Biochemist: The target is a YdhG-like domain-containing protein from Nitrobacteraceae, with this sequence: MKRTSIPAFSDRNVAKVFDAYPEDIRARLVRLRGLIFDTAKNMEEVGPLEETLKWGQPSYLTTESGSGSTIRIGREKADGRIAMYFHCQTDLVATFRDLYPTQMTYGGNRSILFEASDRILEKALRHCIGLALTYHARKSAVKSNNVPVRKPASRTTPASARPKAAALKPRARQS

The starting design is a 64-residue minibinder: SDEEEDAGVFSAEDQRFMRENPGYAAFGRRIRRENPDRPYVKRMFLAQKAVHEQFLREAEEEEQ

The two are predicted to dock like this:
């Protein structure tokens, strides 16, 4: 079979984490792992992924290219649902919710949750994985493309979100 | 209205795409709301649309 198209485990600690799950859970997490690697393979700017543990969870990093934000997979402690986790300081899950408001279940601003009865919607999920794996590359390209580097002032709203709290001298207005 | 604000940022073609794809309309409105720099918003919208079109193209090829 074509399982050899998905990388074997190279980090024994990651392999042990997968092996510790009940088989039905392990099989589903292996499925998610396969989608992550396959998505990366189809996106040239992503390059090779590093597979490791973060917080005890299998984690997928674009260490070589720097193109994306880290993806983690695992199981929710509270209810046992399988989950894919994204960095909470990105807008990735907000973006996924915009794009796929009813097709997937989300946990806060950091996860996609998979119910036991849910079919994995591979097309939608590959799209979301692709957005995560290119997160920084997309933001960097957008900023550097033709913006005249007004970054020190370009994100400023004339009436900043907290004009009185700005750090500058009296008048704290940074217009 | 949303349509008036979209017209100030997005081309007619992109607005038609947004009308046909509610998730994209939601995304476009959110990034516009969160970012005052209109050229940046347009570039972000197009960059994300390009990723989406890549996955659509792959799905079509798989079905054929």

Structural biologist: Every structure and every effect on binding here comes from computation, not experiment.

Biochemist: Is the M44I candidate an improvement over the starting binder?

Structural biologist: No, it's predicted to be on par, so the start remains the running best. M44, in the binder's helix 4, rests against target V142. Isoleucine keeps that contact, though the binder shifts, so either hydrophobic side chain seems to serve.

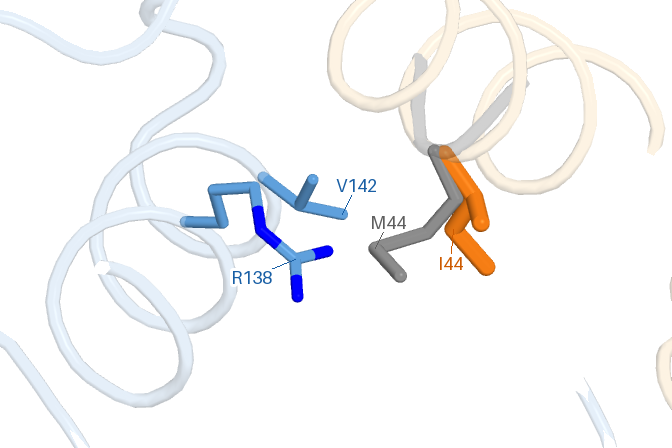
M44I beside target R138 and V142, with the old side chain gray, the new one orange and target residues blue. Dashes in these pictures mark polar contacts in a single prediction; only those that persist from model to model count as bonds in the text.

Biochemist: Is the neighbouring mutation, R43I, bad news for binding?

Structural biologist: Yes, predicted binding suffers. Binder R43 lies against target V142 and hydrogen-bonds to that residue's backbone and to target N146. The candidate has no reliable placement on the target, plausibly because an isoleucine side chain cannot supply those bonds.

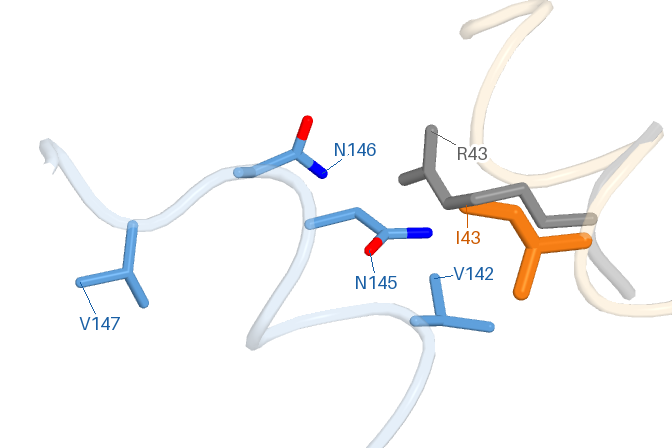
R43I with target V142, N145, N146 and V147.

Biochemist: Does G23L undermine what the running best already does well?

Structural biologist: Yes, it severely undermines predicted binding. G23, in the binder's helix 3, only grazes target D98 and L99, and with leucine the binding arrangement becomes uncertain. Glycine has no side chain, so it may let this helix approach more closely than leucine allows.

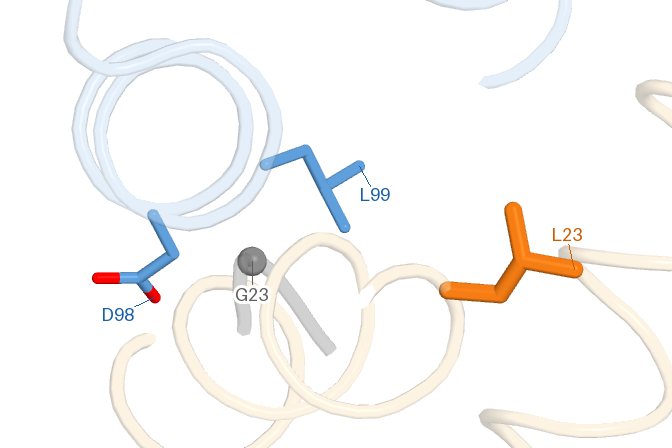
G23L laid onto the earlier design's pose, with target D98 and L99.

Biochemist: True or false: Y40R strengthens binding to the target.

Structural biologist: False; computed binding gets much weaker. Y40, in the binder's helix 4, sits against target V142, and the arginine candidate cannot be placed with confidence. A flexible, charged side chain is probably a poor substitute for an aromatic ring against that nonpolar valine.

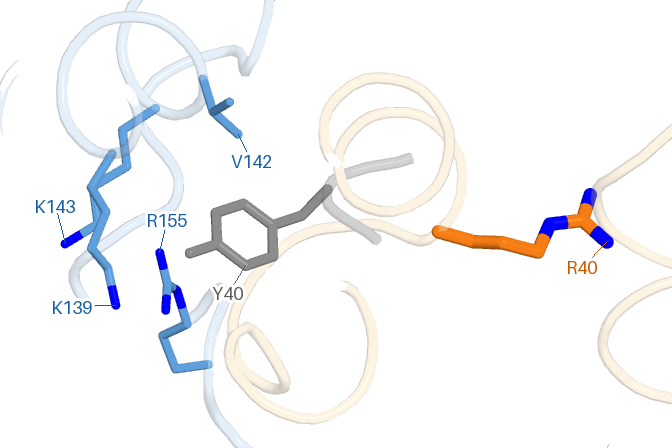
Y40R laid onto the earlier design's pose, with target K139, V142, K143 and R155.

Biochemist: Is G23Y an improvement over the running best?

Structural biologist: No, it's predicted to be a big step backward. A large ring replaces the glycine that skims target D98 and L99, and no dependable pose emerges. As with leucine, the likely trouble is too little room beside the binder's helix 3.

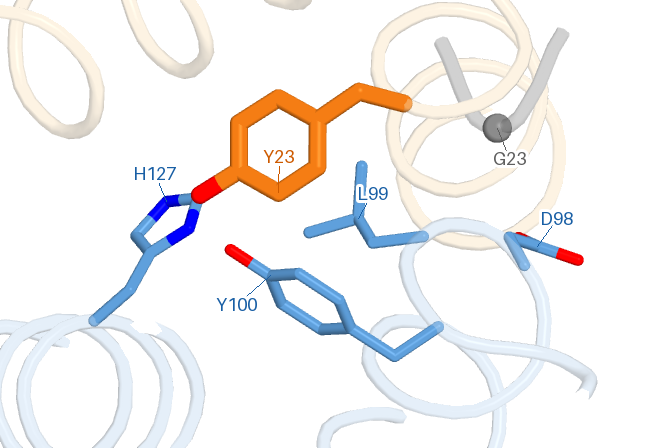
G23Y laid onto the earlier design's pose, with target D98, L99, Y100 and H127.

Biochemist: Frankly, is F27N bad news for binding?

Structural biologist: Yes, modelled binding suffers. F27, in the binder's helix 3, presses against target T95 and D98. With asparagine, the binder's position is in doubt. That small, polar side chain presumably cannot cover the surface the ring does.

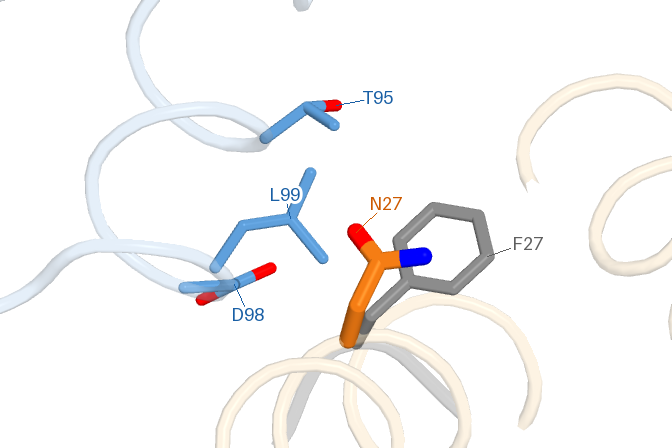
F27N with target T95, D98 and L99.

Biochemist: Does A26H undermine the running best?

Structural biologist: No, it keeps pace in the prediction, and alanine stays. A26, also in the binder's helix 3, touches target D98, and so does histidine. There appears to be room for a larger residue here, with no evident reward for this one.

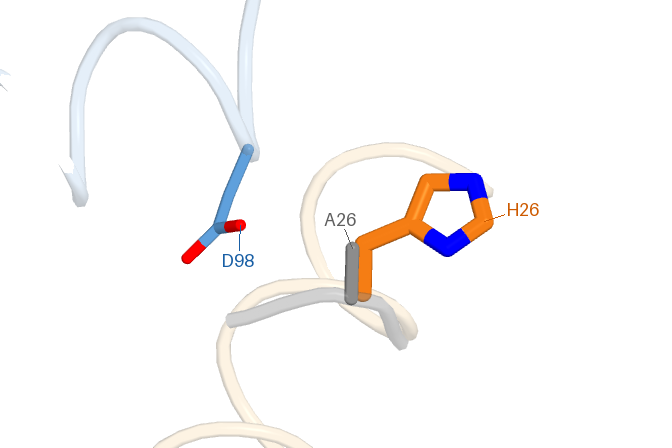
A26H beside target D98.

Biochemist: True or false: R30M strengthens binding.

Structural biologist: False; predicted binding is far weaker. R30, in the binder's helix 3, forms salt bridges with target D91 and D98, hydrogen-bonds to T95 and lies against A94 and D98. The methionine candidate has no trustworthy pose. It keeps a long side chain but gives up the charge and hydrogen-bond donors that this acidic patch seems to need.

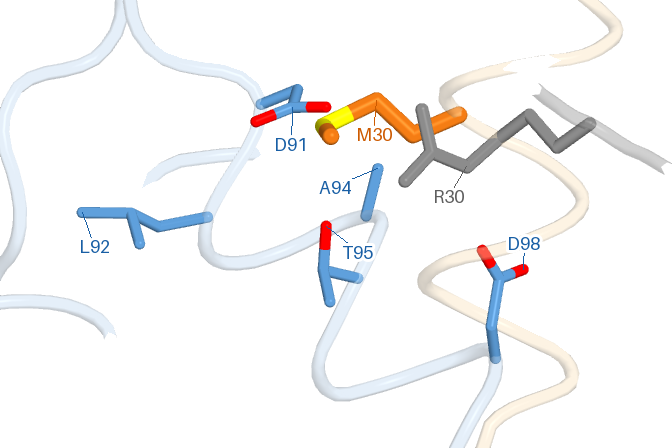
R30M laid onto the earlier design's pose, with target D91, A94, T95 and D98.

Biochemist: Is the F55Y candidate an improvement?

Structural biologist: No, it's a predicted step backward. F55, in the binder's helix 4, nestles among target T39, M43, R126, H127 and G130. Tyrosine keeps only R126 and H127, and binder Q54 loses its hydrogen bond to the backbone of target N42. The added hydroxyl may stop the ring from seating fully.

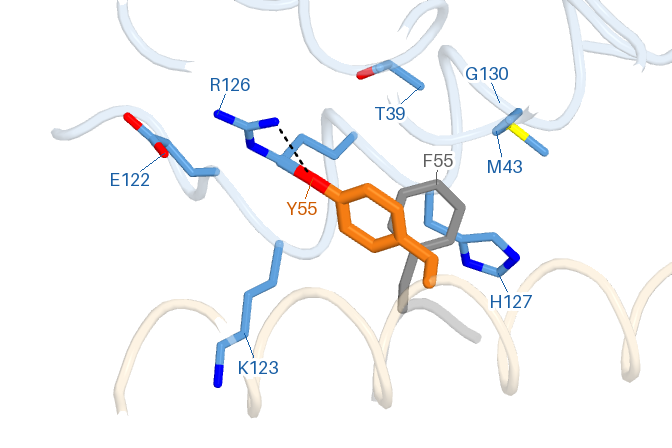
F55Y with target T39, M43, R126, H127 and G130.

Biochemist: Is G8L bad news for binding?

Structural biologist: No, good news: predicted binding rises, and this becomes the running best. Position 8 is in the binder's helix 1, where neither glycine nor leucine makes a lasting contact with the target. The binder settles differently, but the contacts don't explain the gain.

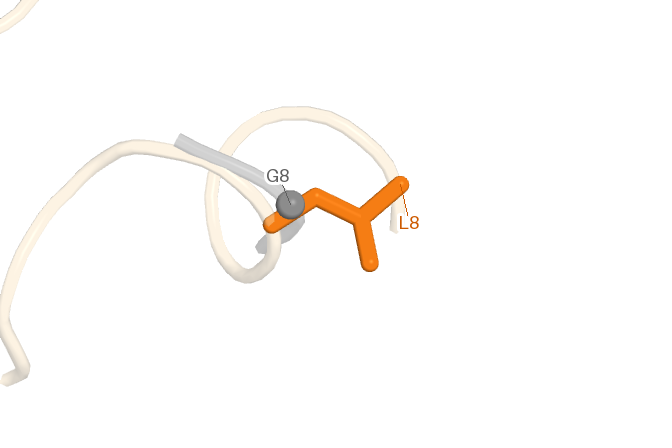
G8L, with no target residue close enough to be drawn.

Biochemist: With G8L carried forward, does A26E undermine the running best?

Structural biologist: Yes, it undermines predicted binding. Glutamate touches target D98 as alanine does. Elsewhere, binder E58 gains contact with target N42, while binder Q48 loses a hydrogen bond to target R138. Since histidine is tolerated at 26, a negative charge next to D98 is a likelier problem than size.

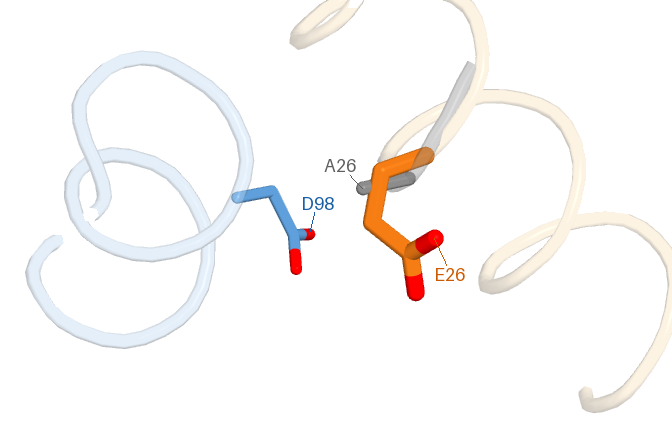
A26E beside target D98.

Biochemist: True or false: Y24M strengthens binding.

Structural biologist: True, computed binding improves, and Y24M joins G8L in the running best. Both tyrosine and methionine reach target L99 from the binder's helix 3, but the pose changes. A flexible, nonpolar chain may fit against that leucine better than a rigid ring does.

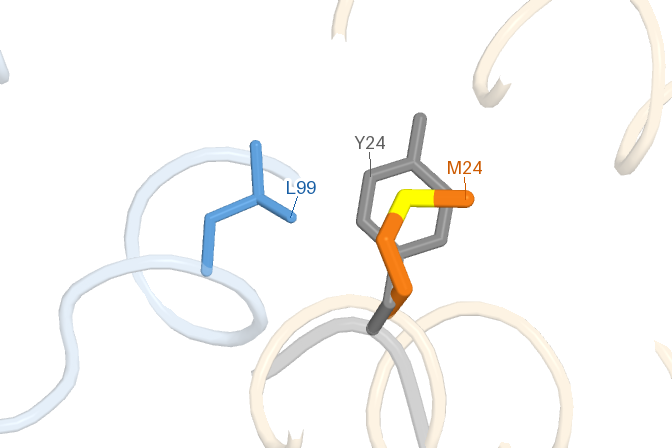
Y24M beside target L99.

Biochemist: Is R30H an improvement over the running best?

Structural biologist: No, it's a large step backward in predicted binding. Arginine bridges to target D91 and D98 and hydrogen-bonds to T95, whereas histidine leaves the complex poorly defined. It is shorter and mostly uncharged. Taken with the methionine result, that suggests this position needs reach and positive charge together.

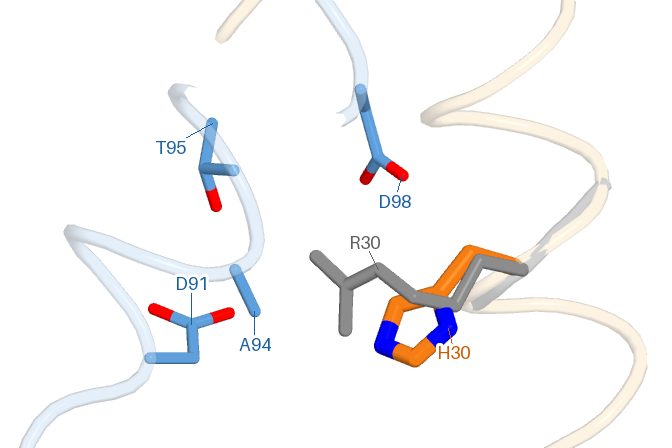
R30H laid onto the earlier design's pose, with target D91, A94, T95 and D98.

Biochemist: Is Q54R bad news for binding?

Structural biologist: No, good news: modelled binding rises, making G8L/Y24M/Q54R the running best. Q54, in the binder's helix 4, hydrogen-bonds to the backbone of target N42. Arginine lies against target M43 and forms a salt bridge with target E45. The binder also moves, and its E62 gains a salt bridge with target K2. The new charge pairing probably contributes to the gain.

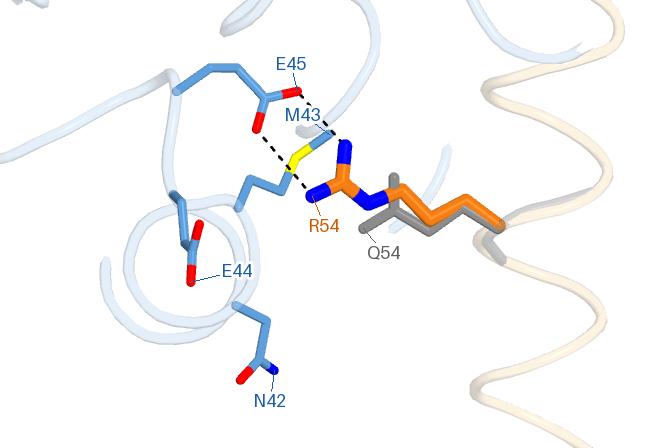
Q54R with the old binder laid onto the new pose, beside target N42, M43, E44 and E45.

Biochemist: Does A50I undermine what the running best does well?

Structural biologist: No, it's predicted to keep pace, and the mutation isn't kept. A50, in the binder's helix 4, just brushes target P148, while isoleucine brushes V147 instead. The pose shifts, and binder E62 loses its salt bridge with target K2, which suggests that bridge is dispensable.

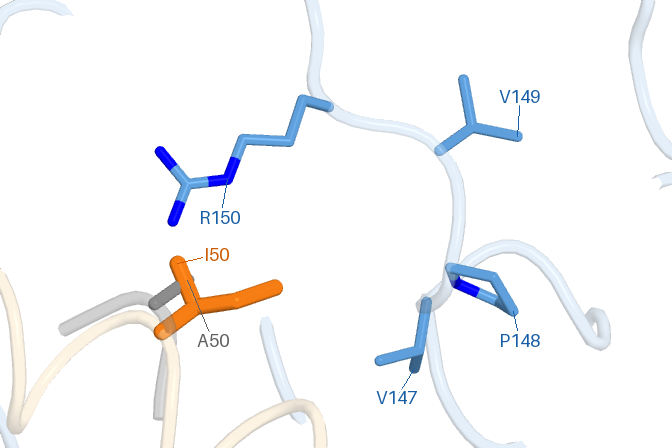
A50I with target V147, P148, V149 and R150.

Biochemist: True or false: F27L strengthens binding.

Structural biologist: False; binding is expected to be much weaker. Leucine replaces the ring that covers target T95 and D98, and no convincing placement results. With both asparagine and leucine falling short, phenylalanine's broad, flat shape seems to matter beyond simply being hydrophobic.

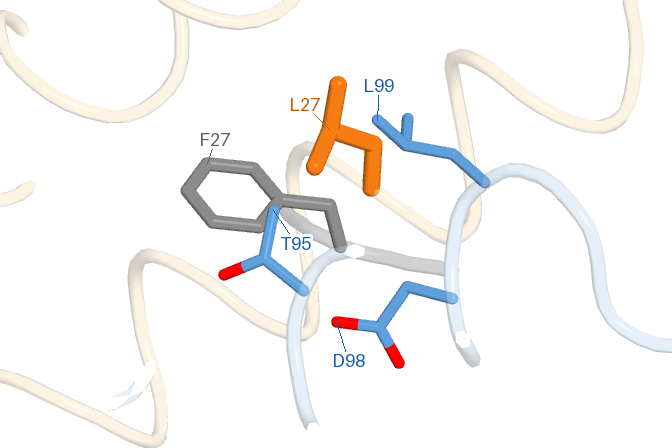
F27L laid onto the earlier design's pose, with target T95, D98 and L99.

Biochemist: Is the E58M candidate an improvement?

Structural biologist: Yes, a predicted improvement, and it is added to the running best. E58, in the binder's helix 4, hardly reaches target N42, whereas methionine settles against it. Binder Q48 loses its contact with target L131, but the closer fit of an uncharged side chain at 58 may outweigh that.

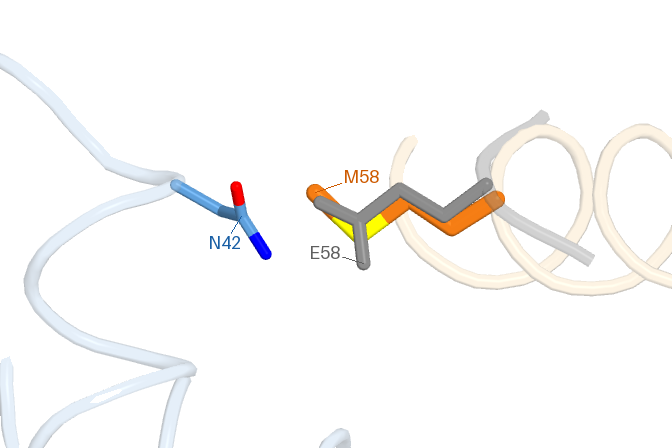
E58M beside target N42.

Biochemist: Is G23R bad news for binding?

Structural biologist: Yes, predicted binding suffers badly. Where glycine only skims target D98 and L99, arginine makes real contact with L99. But the binder shifts, and its M24 loses hold of that same leucine. As with leucine and tyrosine at 23, bulk seems to interfere with how the helix seats.

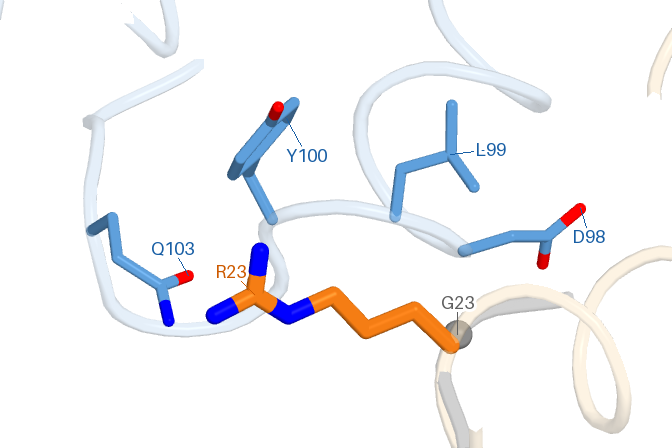
G23R with the old binder laid onto the new pose, beside target D98, L99, Y100 and Q103.

Biochemist: Does L8G, which restores the starting glycine, undermine the running best?

Structural biologist: No, predicted binding keeps pace, so the running best stays as it is, with leucine. Neither residue in the binder's helix 1 holds a consistent target contact. Leucine's earlier advantage doesn't show in this background, and the contacts don't say why.

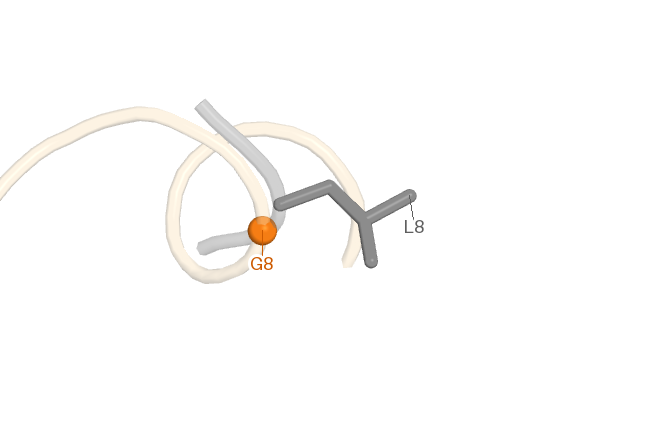
L8G, with no target residue close enough to be drawn.

Biochemist: Which design is best overall?

Structural biologist: G8L/Y24M/Q54R/E58M, which has a confidently modelled interface and is predicted to bind far better than the start. Its sequence is: SDEEEDALVFSAEDQRFMRENPGMAAFGRRIRRENPDRPYVKRMFLAQKAVHERFLRMAEEEEQ

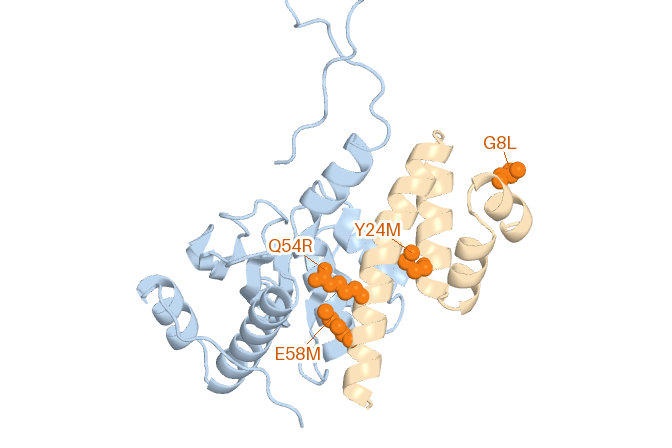
The whole final complex, with the target pale blue, the binder pale orange and the side chains that differ from the start as orange spheres.

Biochemist: So what does this target want from a binder?

Structural biologist: The predictions favor an interface carried by binder helices 3 and 4. On helix 3, they favor long, positively charged R30 at the target's acidic patch around D98, aromatic F27 over target T95 and D98, and flexible, nonpolar M24 against target L99. Glycine at binder position 23 beats every bulky replacement tried.

On helix 4, they favor aromatic Y40 against target V142 and hydrogen-bonding R43 at that valine's backbone. Further along, they favor binder F55 in the pocket lined by target T39, M43, R126, H127 and G130, positive R54 paired with target E45, and uncharged M58 against target N42.

The predictions argue against bulk at binder position 23, negative charge at 26, losing the ring at 27 or 40, losing arginine at 30 or 43, and adding a hydroxyl at 55. Histidine at 26 and isoleucine at 44 or 50 are tolerated without gain, and in the final background position 8 does about as well with glycine as with leucine.